# A minibinder against the molybdopterin synthase catalytic subunit

The surface covered by the binder combines strands, flanking helices and short loops, with aromatic and aliphatic side chains set among charged ones. It belongs to the molybdopterin synthase catalytic subunit of Candidatus Methylacidithermus pantelleriae.

Target sequence: MGRILTQRDGPMEISVRLTSHPLESWELSFPLDGSSGVVLVFYGVVRREEQNHWIEALHYEAYETMAKEELFRICQELGKRYPCQRVEVVHRVGKVPVGEASLGIRVFARHRSEALGLLTELVDRLKERVPIWKAPCTINNS

Starting minibinder, 70 residues: GRITIDIEGSKIRASLDVPADVKALLEEAKEVVYQATRQLYERGQRVKEIELEIRIGGRPYTIIYTPVDF

In silico complex, binder last:
């Protein structure tokens, strides 16, 4: 009776946020109990070219309640297929200059295969389903 | 001010004639587009483009919003 290897930790933990502030760096400060073998961090960064034009920034519009609900549902659906331990999603709203991250995703898992699978599908479904939109703008024009 | 909205497939077009109180009109327009978006999503449809037309003194200014792309 010396092992507790068959006990499940419960459903994947999900954290979803929208913010008007620059994304903070994720530090490896999450208390690790030795069950995670992989931590993935993904940043979606604003590129200088948008639809074949050079831009200074993107302005993101979001319907906060609906966007958070859709993101949460996507994460729940993917957690059923990819047995990850935790996913954190943060998206900026408002003006985001070129070179800054507008999206951050962090995934905790036992092994890389479920983490990479979840991350890949999460980004695809976010782009497809979540009511967050962008338009080019300038740094000095609000 | 007057707001009009047109929906064609996955595209929403909202047009505003801007009076003296621009901020209030813009917030009202956002709510109208939000409700249209929600109704489309409930039917399994998605919004691929939002065209916001702001008319100032009859002159149109257009902003096109598209989905995020990473």

The target's strands contribute Y60, E61, H91, L103, W133 and K134, its helices M66, K127 and R129, and a loop Y63. Every structure and effect reported here comes from computation, not measurement. Each step makes substitutions in the working design, the best binder so far.

## Step 1: Y41R and F70A

Y41 lies in the binder's helix and F70 ends its tail. Neither has reliable contacts, because the starting design cannot be placed on the target with confidence. Provided Y41R and F70A are present, the binder's hold is predicted to loosen. The variant also lacks a clear placement, so contacts cannot explain the loss. Both substitutions are dropped.

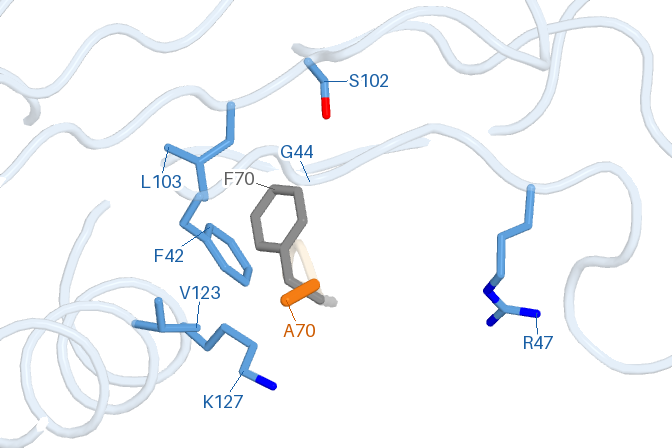
F70A, with the old side chain in gray, the new in orange, and target F42, L103 and K127 in blue. Only one of the repeated predictions is pictured each time, with dashes for its possible hydrogen bonds; the description keeps to bonds found in a majority of the models.

## Step 2: Y34F, T37V and F70Q

Two helix residues lose hydroxyls and the terminal ring becomes an amide, all at positions without established partners. Introduce these and what you get is no real shift in predicted binding. Placement remains uncertain, and the starting design stays.

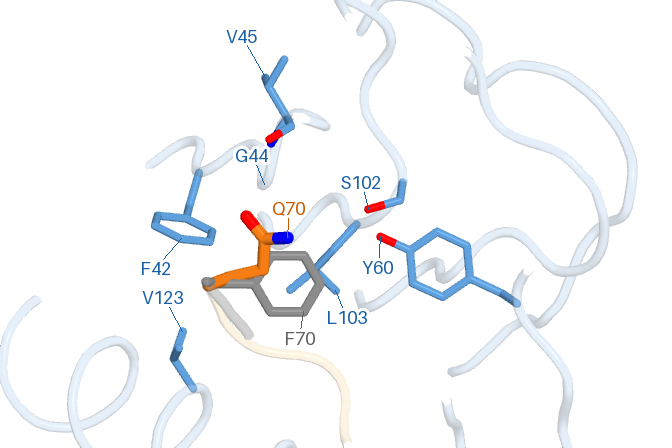
F70Q beside target F42, Y60 and L103.

## Step 3: Y41F, K48A and F70Y

Helix residue Y41 loses its hydroxyl, loop residue K48 is shortened, and F70 gains a hydroxyl. Their original contacts are unknown. The variant is expected to show binding on par with the working design. It has no dependable pose either and is set aside.

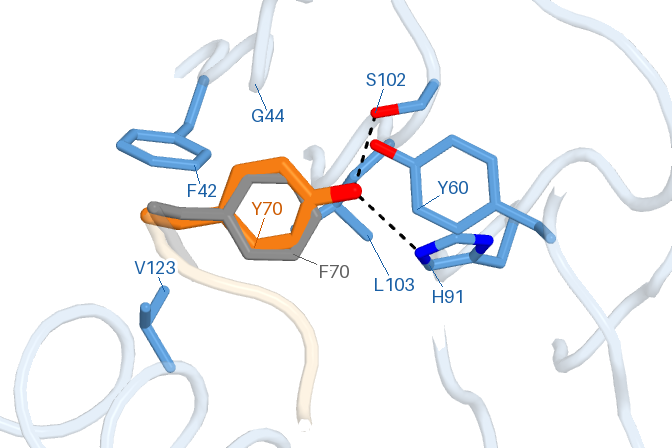
F70Y beside target F42, H91 and S102.

## Step 4: R46Y and F70Y

Tyrosines replace R46, in the loop after the helix, and the terminal F70, neither with a known partner. Provided both are present, the modelled hold will tighten, and this becomes the working design.

A defined pose now appears. Binder Y46 rests against target R129, while Y70 nestles among target G44, H91, L103, L126 and K127. It hydrogen-bonds to H91 and S102 and makes a backbone hydrogen bond with K127. The ring plausibly anchors the tail, but F70Y brings no gain in step 3, so its companions seem to matter.

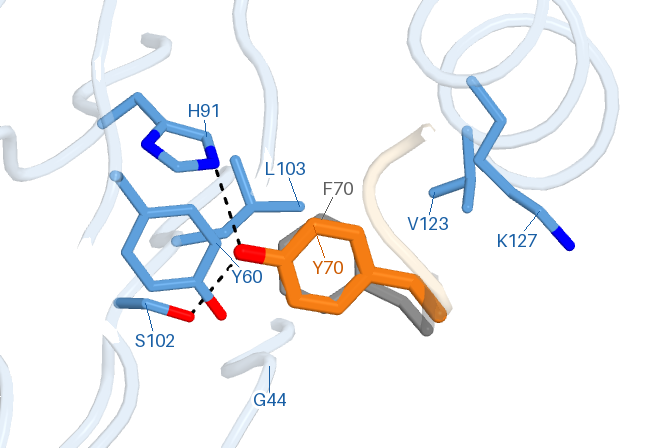
F70Y among target H91, S102, L103 and K127.

## Step 5: P60T and Y70Q

P60, in the binder's fourth strand, only grazes target N141, while Y70 fills the pocket by target L103. Introduce P60T and Y70Q and what you get is a predicted decline in binding. The pose becomes uncertain, probably because glutamine cannot replace the ring's broad packing surface, though the substitutions are not separated. Neither is kept.

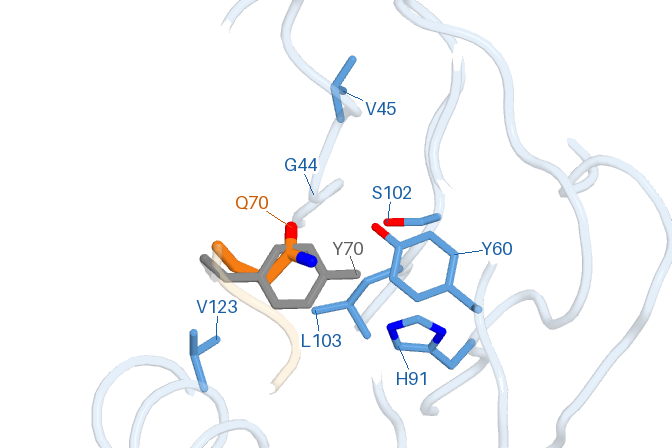
Y70Q near target Y60, H91 and L103.

## Step 6: R38Y, I50V and V68L

Helix residue R38 touches target M66, strand residue I50 touches target W133, and tail residue V68 meets target Y60, K127 and I132. The triple variant is expected to bind about as well as the working design, which stays. Y38 and V50 keep their partners, L68 loses K127, and binder D69 approaches the like-charged target E50. The new side chains seem mostly to reproduce existing packing.

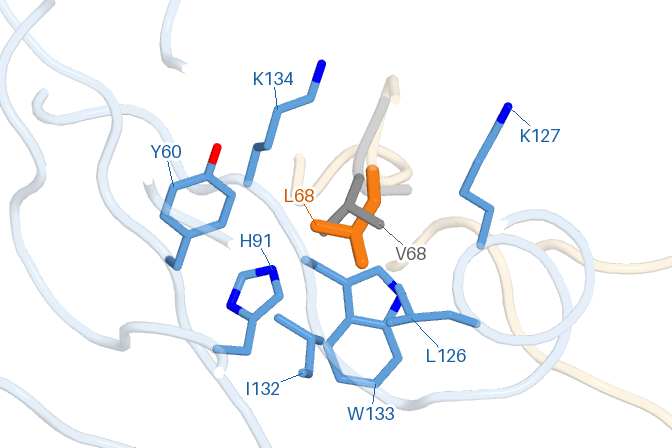
V68L beside target Y60, K127 and I132.

## Step 7: Y61M, P67R and Y70R

Strand residue Y61 lies against target I139 and N141. In the tail, P67 brushes target K127, W133 and K134, and Y70 occupies the pocket. Provided all three substitutions are present, the predicted hold will loosen sharply. No reliable pose survives, and the set is rejected. Arginine likely suits the largely nonpolar pocket poorly, and added positive charge may repel the nearby target lysines.

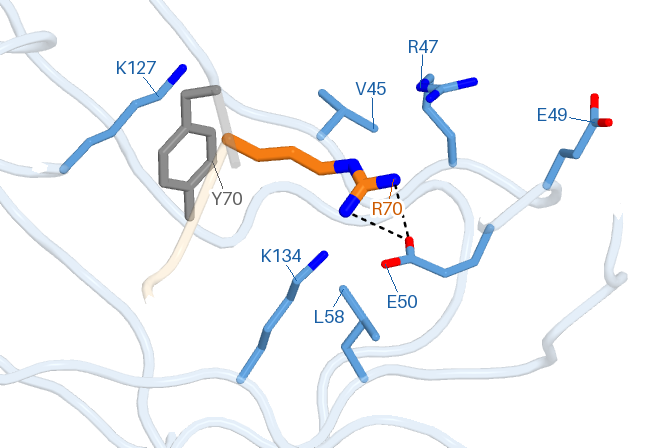
Y70R with target R47, E49, E50 and K127.

## Step 8: A20S and Y70F

Loop residue A20 has no lasting target contact, whereas Y70 hydrogen-bonds to target H91 and S102. Introduce A20S and Y70F and computed binding hardly shifts, so neither is adopted. F70 sits against target F42, G44 and L103 without those bonds. Elsewhere, binder T66 gains a hydrogen bond to target K134 and binder K48 loses one to target W133. The ring appears to matter more than its hydroxyl.

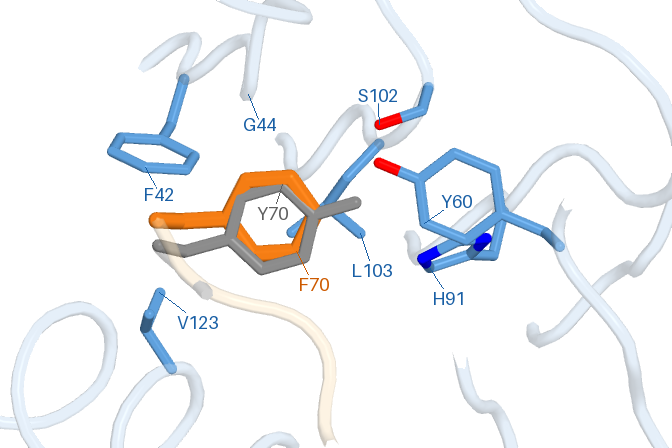
Y70F among target F42, G44, H91 and L103.

## Step 9: Y34F, Y46R and Y70Q

Helix residue Y34 contacts target Y63 and M66, Y46 leans on target R129, and Y70 holds the pocket. The variant with all three replaced is expected to bind more weakly than the working design. Its placement is unresolved, and it is discarded. As in step 5, losing the terminal ring is a plausible cause, here confounded with losing Y46.

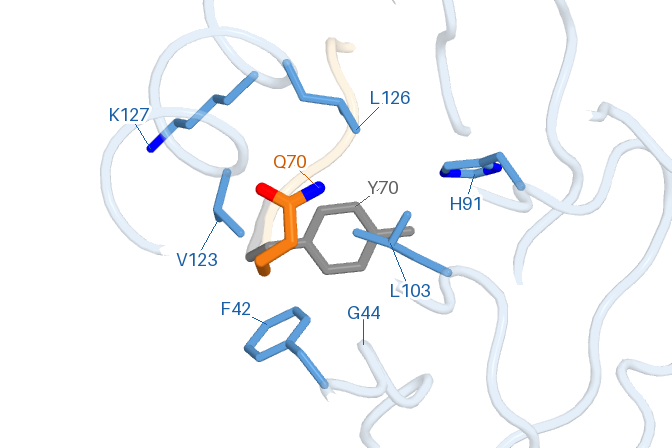
Y70Q with target F42, H91, L103 and L126.

## Step 10: K48A and Y61E

K48 makes a backbone hydrogen bond with target W133, and Y61 touches target I139 and N141. Provided K48A and Y61E are present, the predicted grip will hold. A48 keeps the bond, E61 has no steady partner, and binder Y46 gains a hydrogen bond to target R129. Neither original side chain looks essential, but the working design stays.

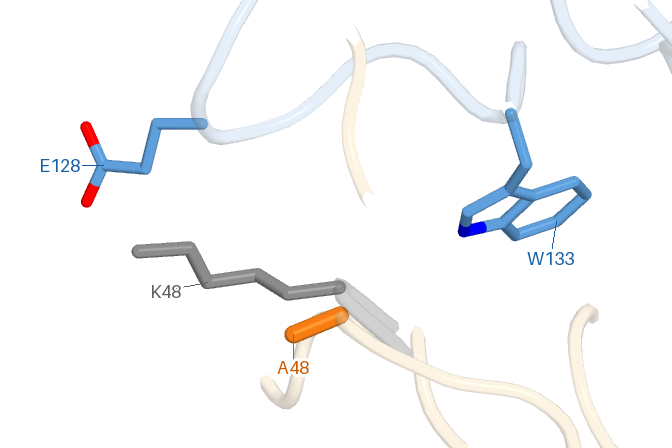
K48A near target E128 and W133.

## Step 11: V18A, T37V and V68D

Strand residue V18 has no stable target contact, helix residue T37 touches target Y63 and M66, and V68 meets target Y60, K127 and I132. Introduce these substitutions and what you get is an improvement in predicted binding. All three carry forward.

V37 additionally reaches target W133, while D68 hydrogen-bonds to target Y60 and lies against K134. Binder K30, P67 and Y70 gain packing, as R38, K48 and I63 lose contacts. Trading threonine's hydroxyl for a methyl may suit the aromatic patch, and aspartate offers Y60 a polar partner. Their separate contributions are unknown.

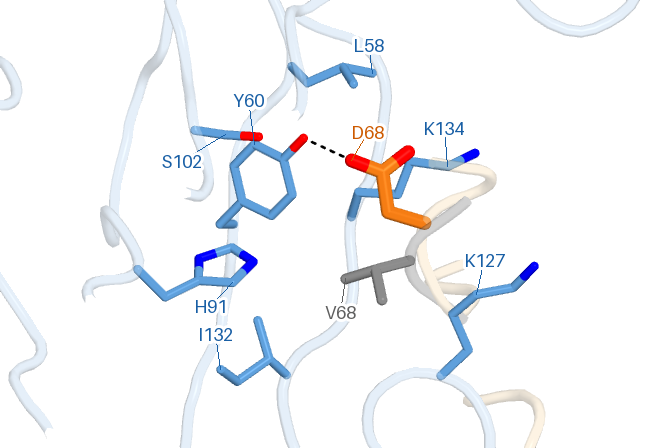
V68D beside target Y60, I132 and K134.

## Step 12: D68V and Y70F

In the tail, D68 hydrogen-bonds to target Y60, and Y70 to target H91. The D68V and Y70F variant is expected to show binding on par with the working design and is not kept. Both bonds vanish, but V68 meets target Y60, K127 and I132, and F70 meets target F42, G44 and L103. Packing may compensate, which cautions against crediting step 11 to aspartate alone.

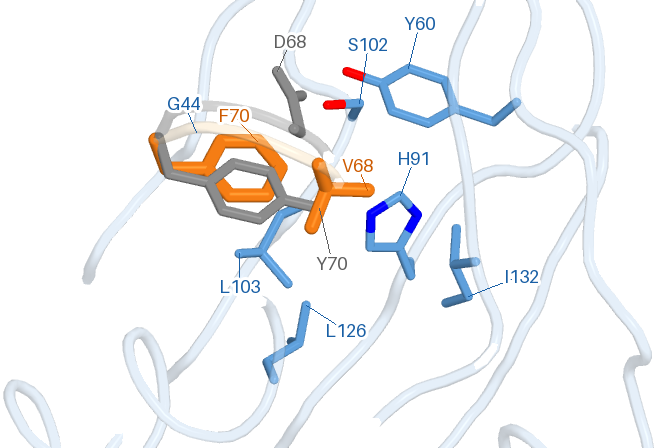
Y70F and D68V with target Y60, H91, L103 and I132.

## Step 13: V37A and I64K

V37 fits against target Y63, M66 and W133, while strand residue I64 skims target K134 and A135. Provided V37A and I64K are present, the modelled hold will loosen, so both are dropped. A37 scarcely reaches Y63 and M66, K64 stays peripheral, and binder K30 loses its packing against target Y63. Alanine probably underfills the patch, though a lysine near K134 could also cost something.

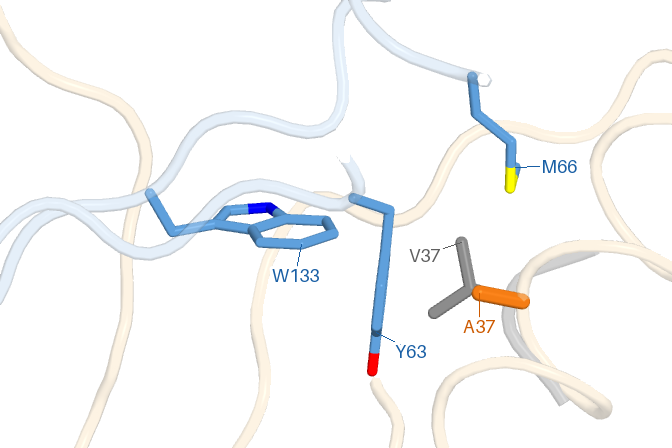
V37A facing target Y63, M66 and W133.

## Step 14: Y65F and P67K

Y65, in the fourth strand, lies across target E61, W133 and A135, and P67 touches target K127 and W133. Introduce Y65F and P67K and computed binding improves. Both join the working design.

F65 keeps the same partners, suggesting the hydroxyl is dispensable. K67 retains proline's contacts and adds a hydrogen bond to the backbone of target V130. Lysine can pack with its carbon chain while donating a bond at its tip, a plausible but unisolated source of the gain.

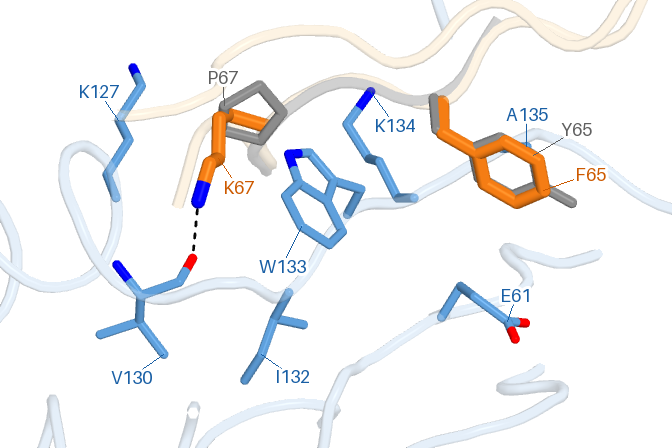
P67K and Y65F with target E61, K127, V130 and W133.

## Step 15: F65V and D68E

F65 covers target E61, W133 and A135, and D68 engages target Y60 and K134. The F65V and D68E variant is predicted to bind more weakly than the working design and is rejected. V65 touches only target W133 and K134. E68 keeps the Y60 bond and adds a salt bridge to K134, but binder T66 loses its hydrogen bond to that lysine. The new charge pair apparently cannot repay these losses.

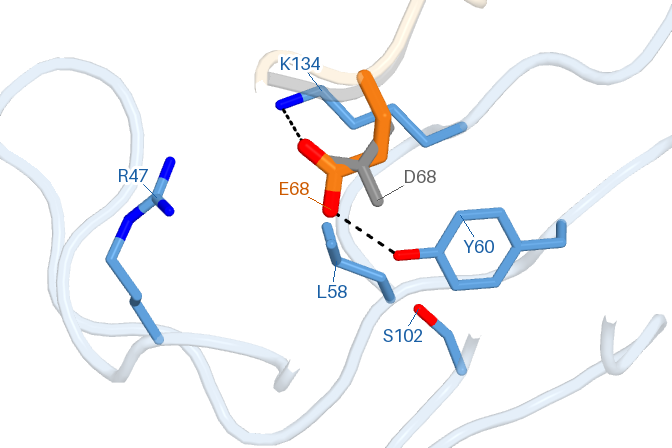
D68E beside target R47, Y60 and K134.

## Step 16: K30R and P60T

Helix residue K30 forms a salt bridge with target E61 and meets target Y63 through packing and a backbone hydrogen bond. P60 has no steady partner. Provided K30R and P60T are present, the predicted hold will tighten, and both are kept.

R30 preserves those contacts and adds a hydrogen bond to the backbone of target A62, although binder V37 slips off Y63. T60 remains unengaged, so arginine's broader set of hydrogen-bond donors is the likelier explanation.

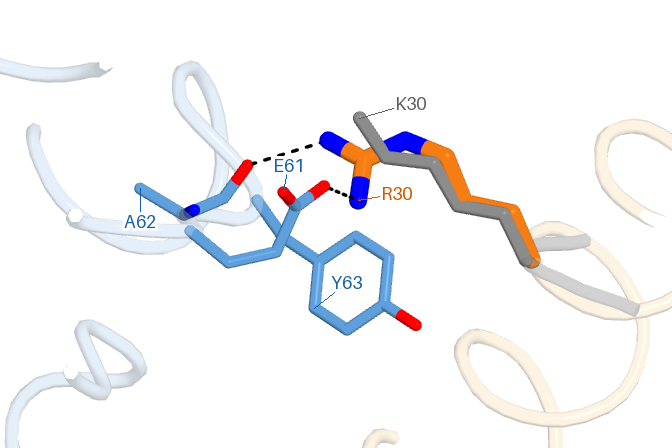
K30R beside target E61, A62 and Y63.

## Step 17: R30Y, Y41D and D69E

R30 pairs with target E61. Y41 lies among target M66, E70, R129 and P131, hydrogen-bonding to the R129 backbone. Tail residue D69 has a salt bridge to target K127 and a backbone hydrogen bond with target R47. Introduce the three substitutions and what you get is a steep decline in predicted binding.

The variant cannot be placed reliably and is discarded. Tyrosine cannot supply the charge at position 30, and D41 swaps a large ring for an acid near target E70. Either could be responsible, and D69E cannot be judged separately.

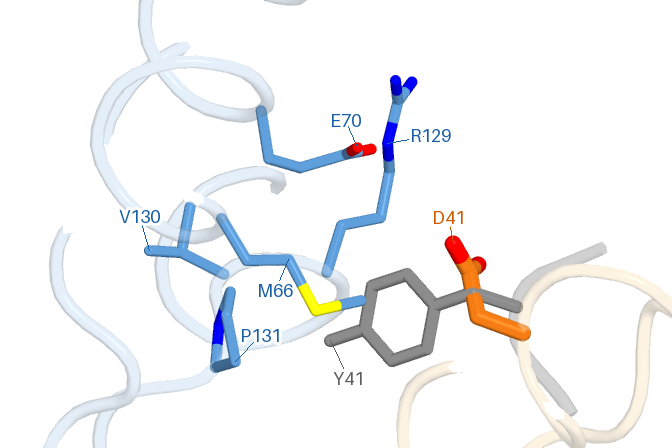
Y41D laid onto the earlier design's pose, with target M66, E70, R129 and P131.

## Step 18: R13K, P19S and Y34F

Strand residue R13 and loop residue P19 make no persistent target contact. Y34 touches target Y63 and M66, with a backbone hydrogen bond to Y63. This variant is expected to show stronger binding than the working design and replaces it.

F34 settles against target A62 and Y63 without that bond. Binder V37 trades target M66 for Y63, F65 gains target H59, and R30 lets go of Y63. Removing the hydroxyl may let the helix reseat, though the other substitutions could act indirectly. Y34F brings no evident gain in steps 2 and 9, where the terminal ring is missing.

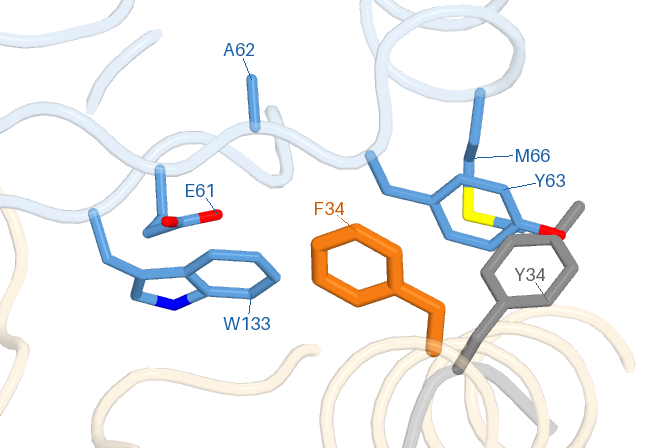
Y34F beside target A62, Y63 and M66.

## Step 19: V37L and V47R

V37 touches target Y63 and W133, and loop residue V47 both rests against W133 and makes a backbone hydrogen bond with it. Provided V37L and V47R are present, the modelled hold will loosen greatly. Neither is kept.

L37 adds target M66, which binder R38 loses, and binder D68 gains a salt bridge to target K134. R47 keeps the backbone bond but no longer packs against W133. Uncovering that tryptophan, or crowding the helix with leucine, may explain the loss, though its size is not obvious from the contacts.

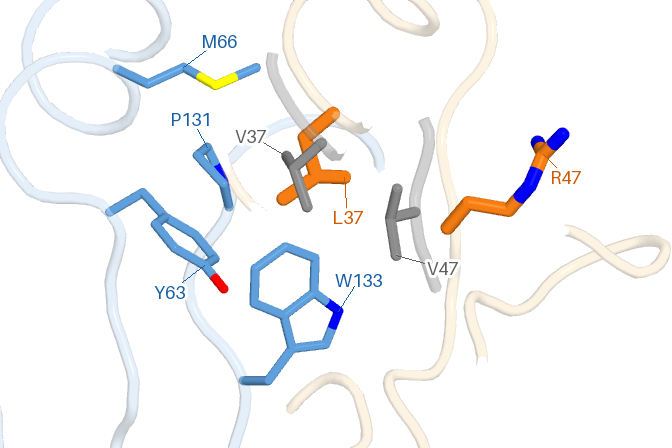
V37L and V47R with target Y63, M66, P131 and W133.

## The resulting design

The best design comes from step 18 and is predicted to bind far better than the start, with a confidently modelled interface. It carries R13K, V18A, P19S, K30R, Y34F, T37V, R46Y, P60T, Y65F, P67K, V68D and F70Y.

Final sequence: GRITIDIEGSKIKASLDASADVKALLEEAREVVFQAVRQLYERGQYVKEIELEIRIGGRTYTIIFTKDDY

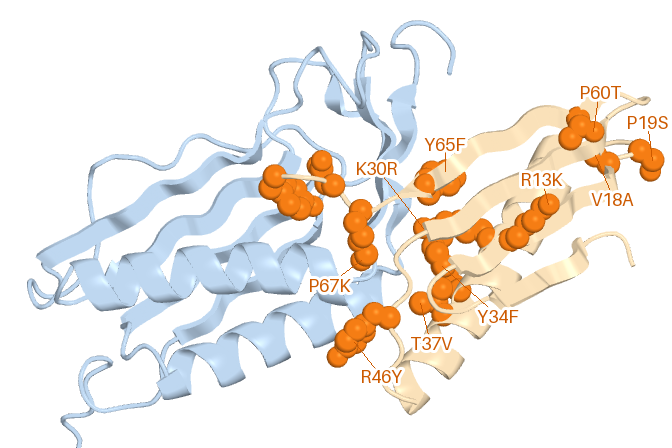
The whole final complex, with the target pale blue, the binder pale orange and side chains that differ from the start as orange spheres.

## What this target wants

The predictions favor an aromatic residue at binder position 70, in the pocket lined by target H91, L103, V123 and L126. Tyrosine and phenylalanine both serve. Nearby, they favor phenylalanine at 65 together with lysine at 67, which reaches the target's V130 backbone. Position 68 accepts aspartate or an aliphatic residue, and binder D69 pairs with target K127.

Along the helix, the favored arrangement has arginine at 30 for target E61 and A62, phenylalanine at 34 and valine at 37 against target Y63, and tyrosine at 41 beside target R129, joined by tyrosine at loop position 46. Binder V37, V47, I50, F65 and K67 surround target W133.

The predictions argue against alanine, glutamine or arginine at 70, charged residues at 41 or 47, a smaller side chain at 65, and shrinking or enlarging V37. Each of these warnings comes from combined substitutions, but together they favor preserving close nonpolar packing over trading it for extra charge.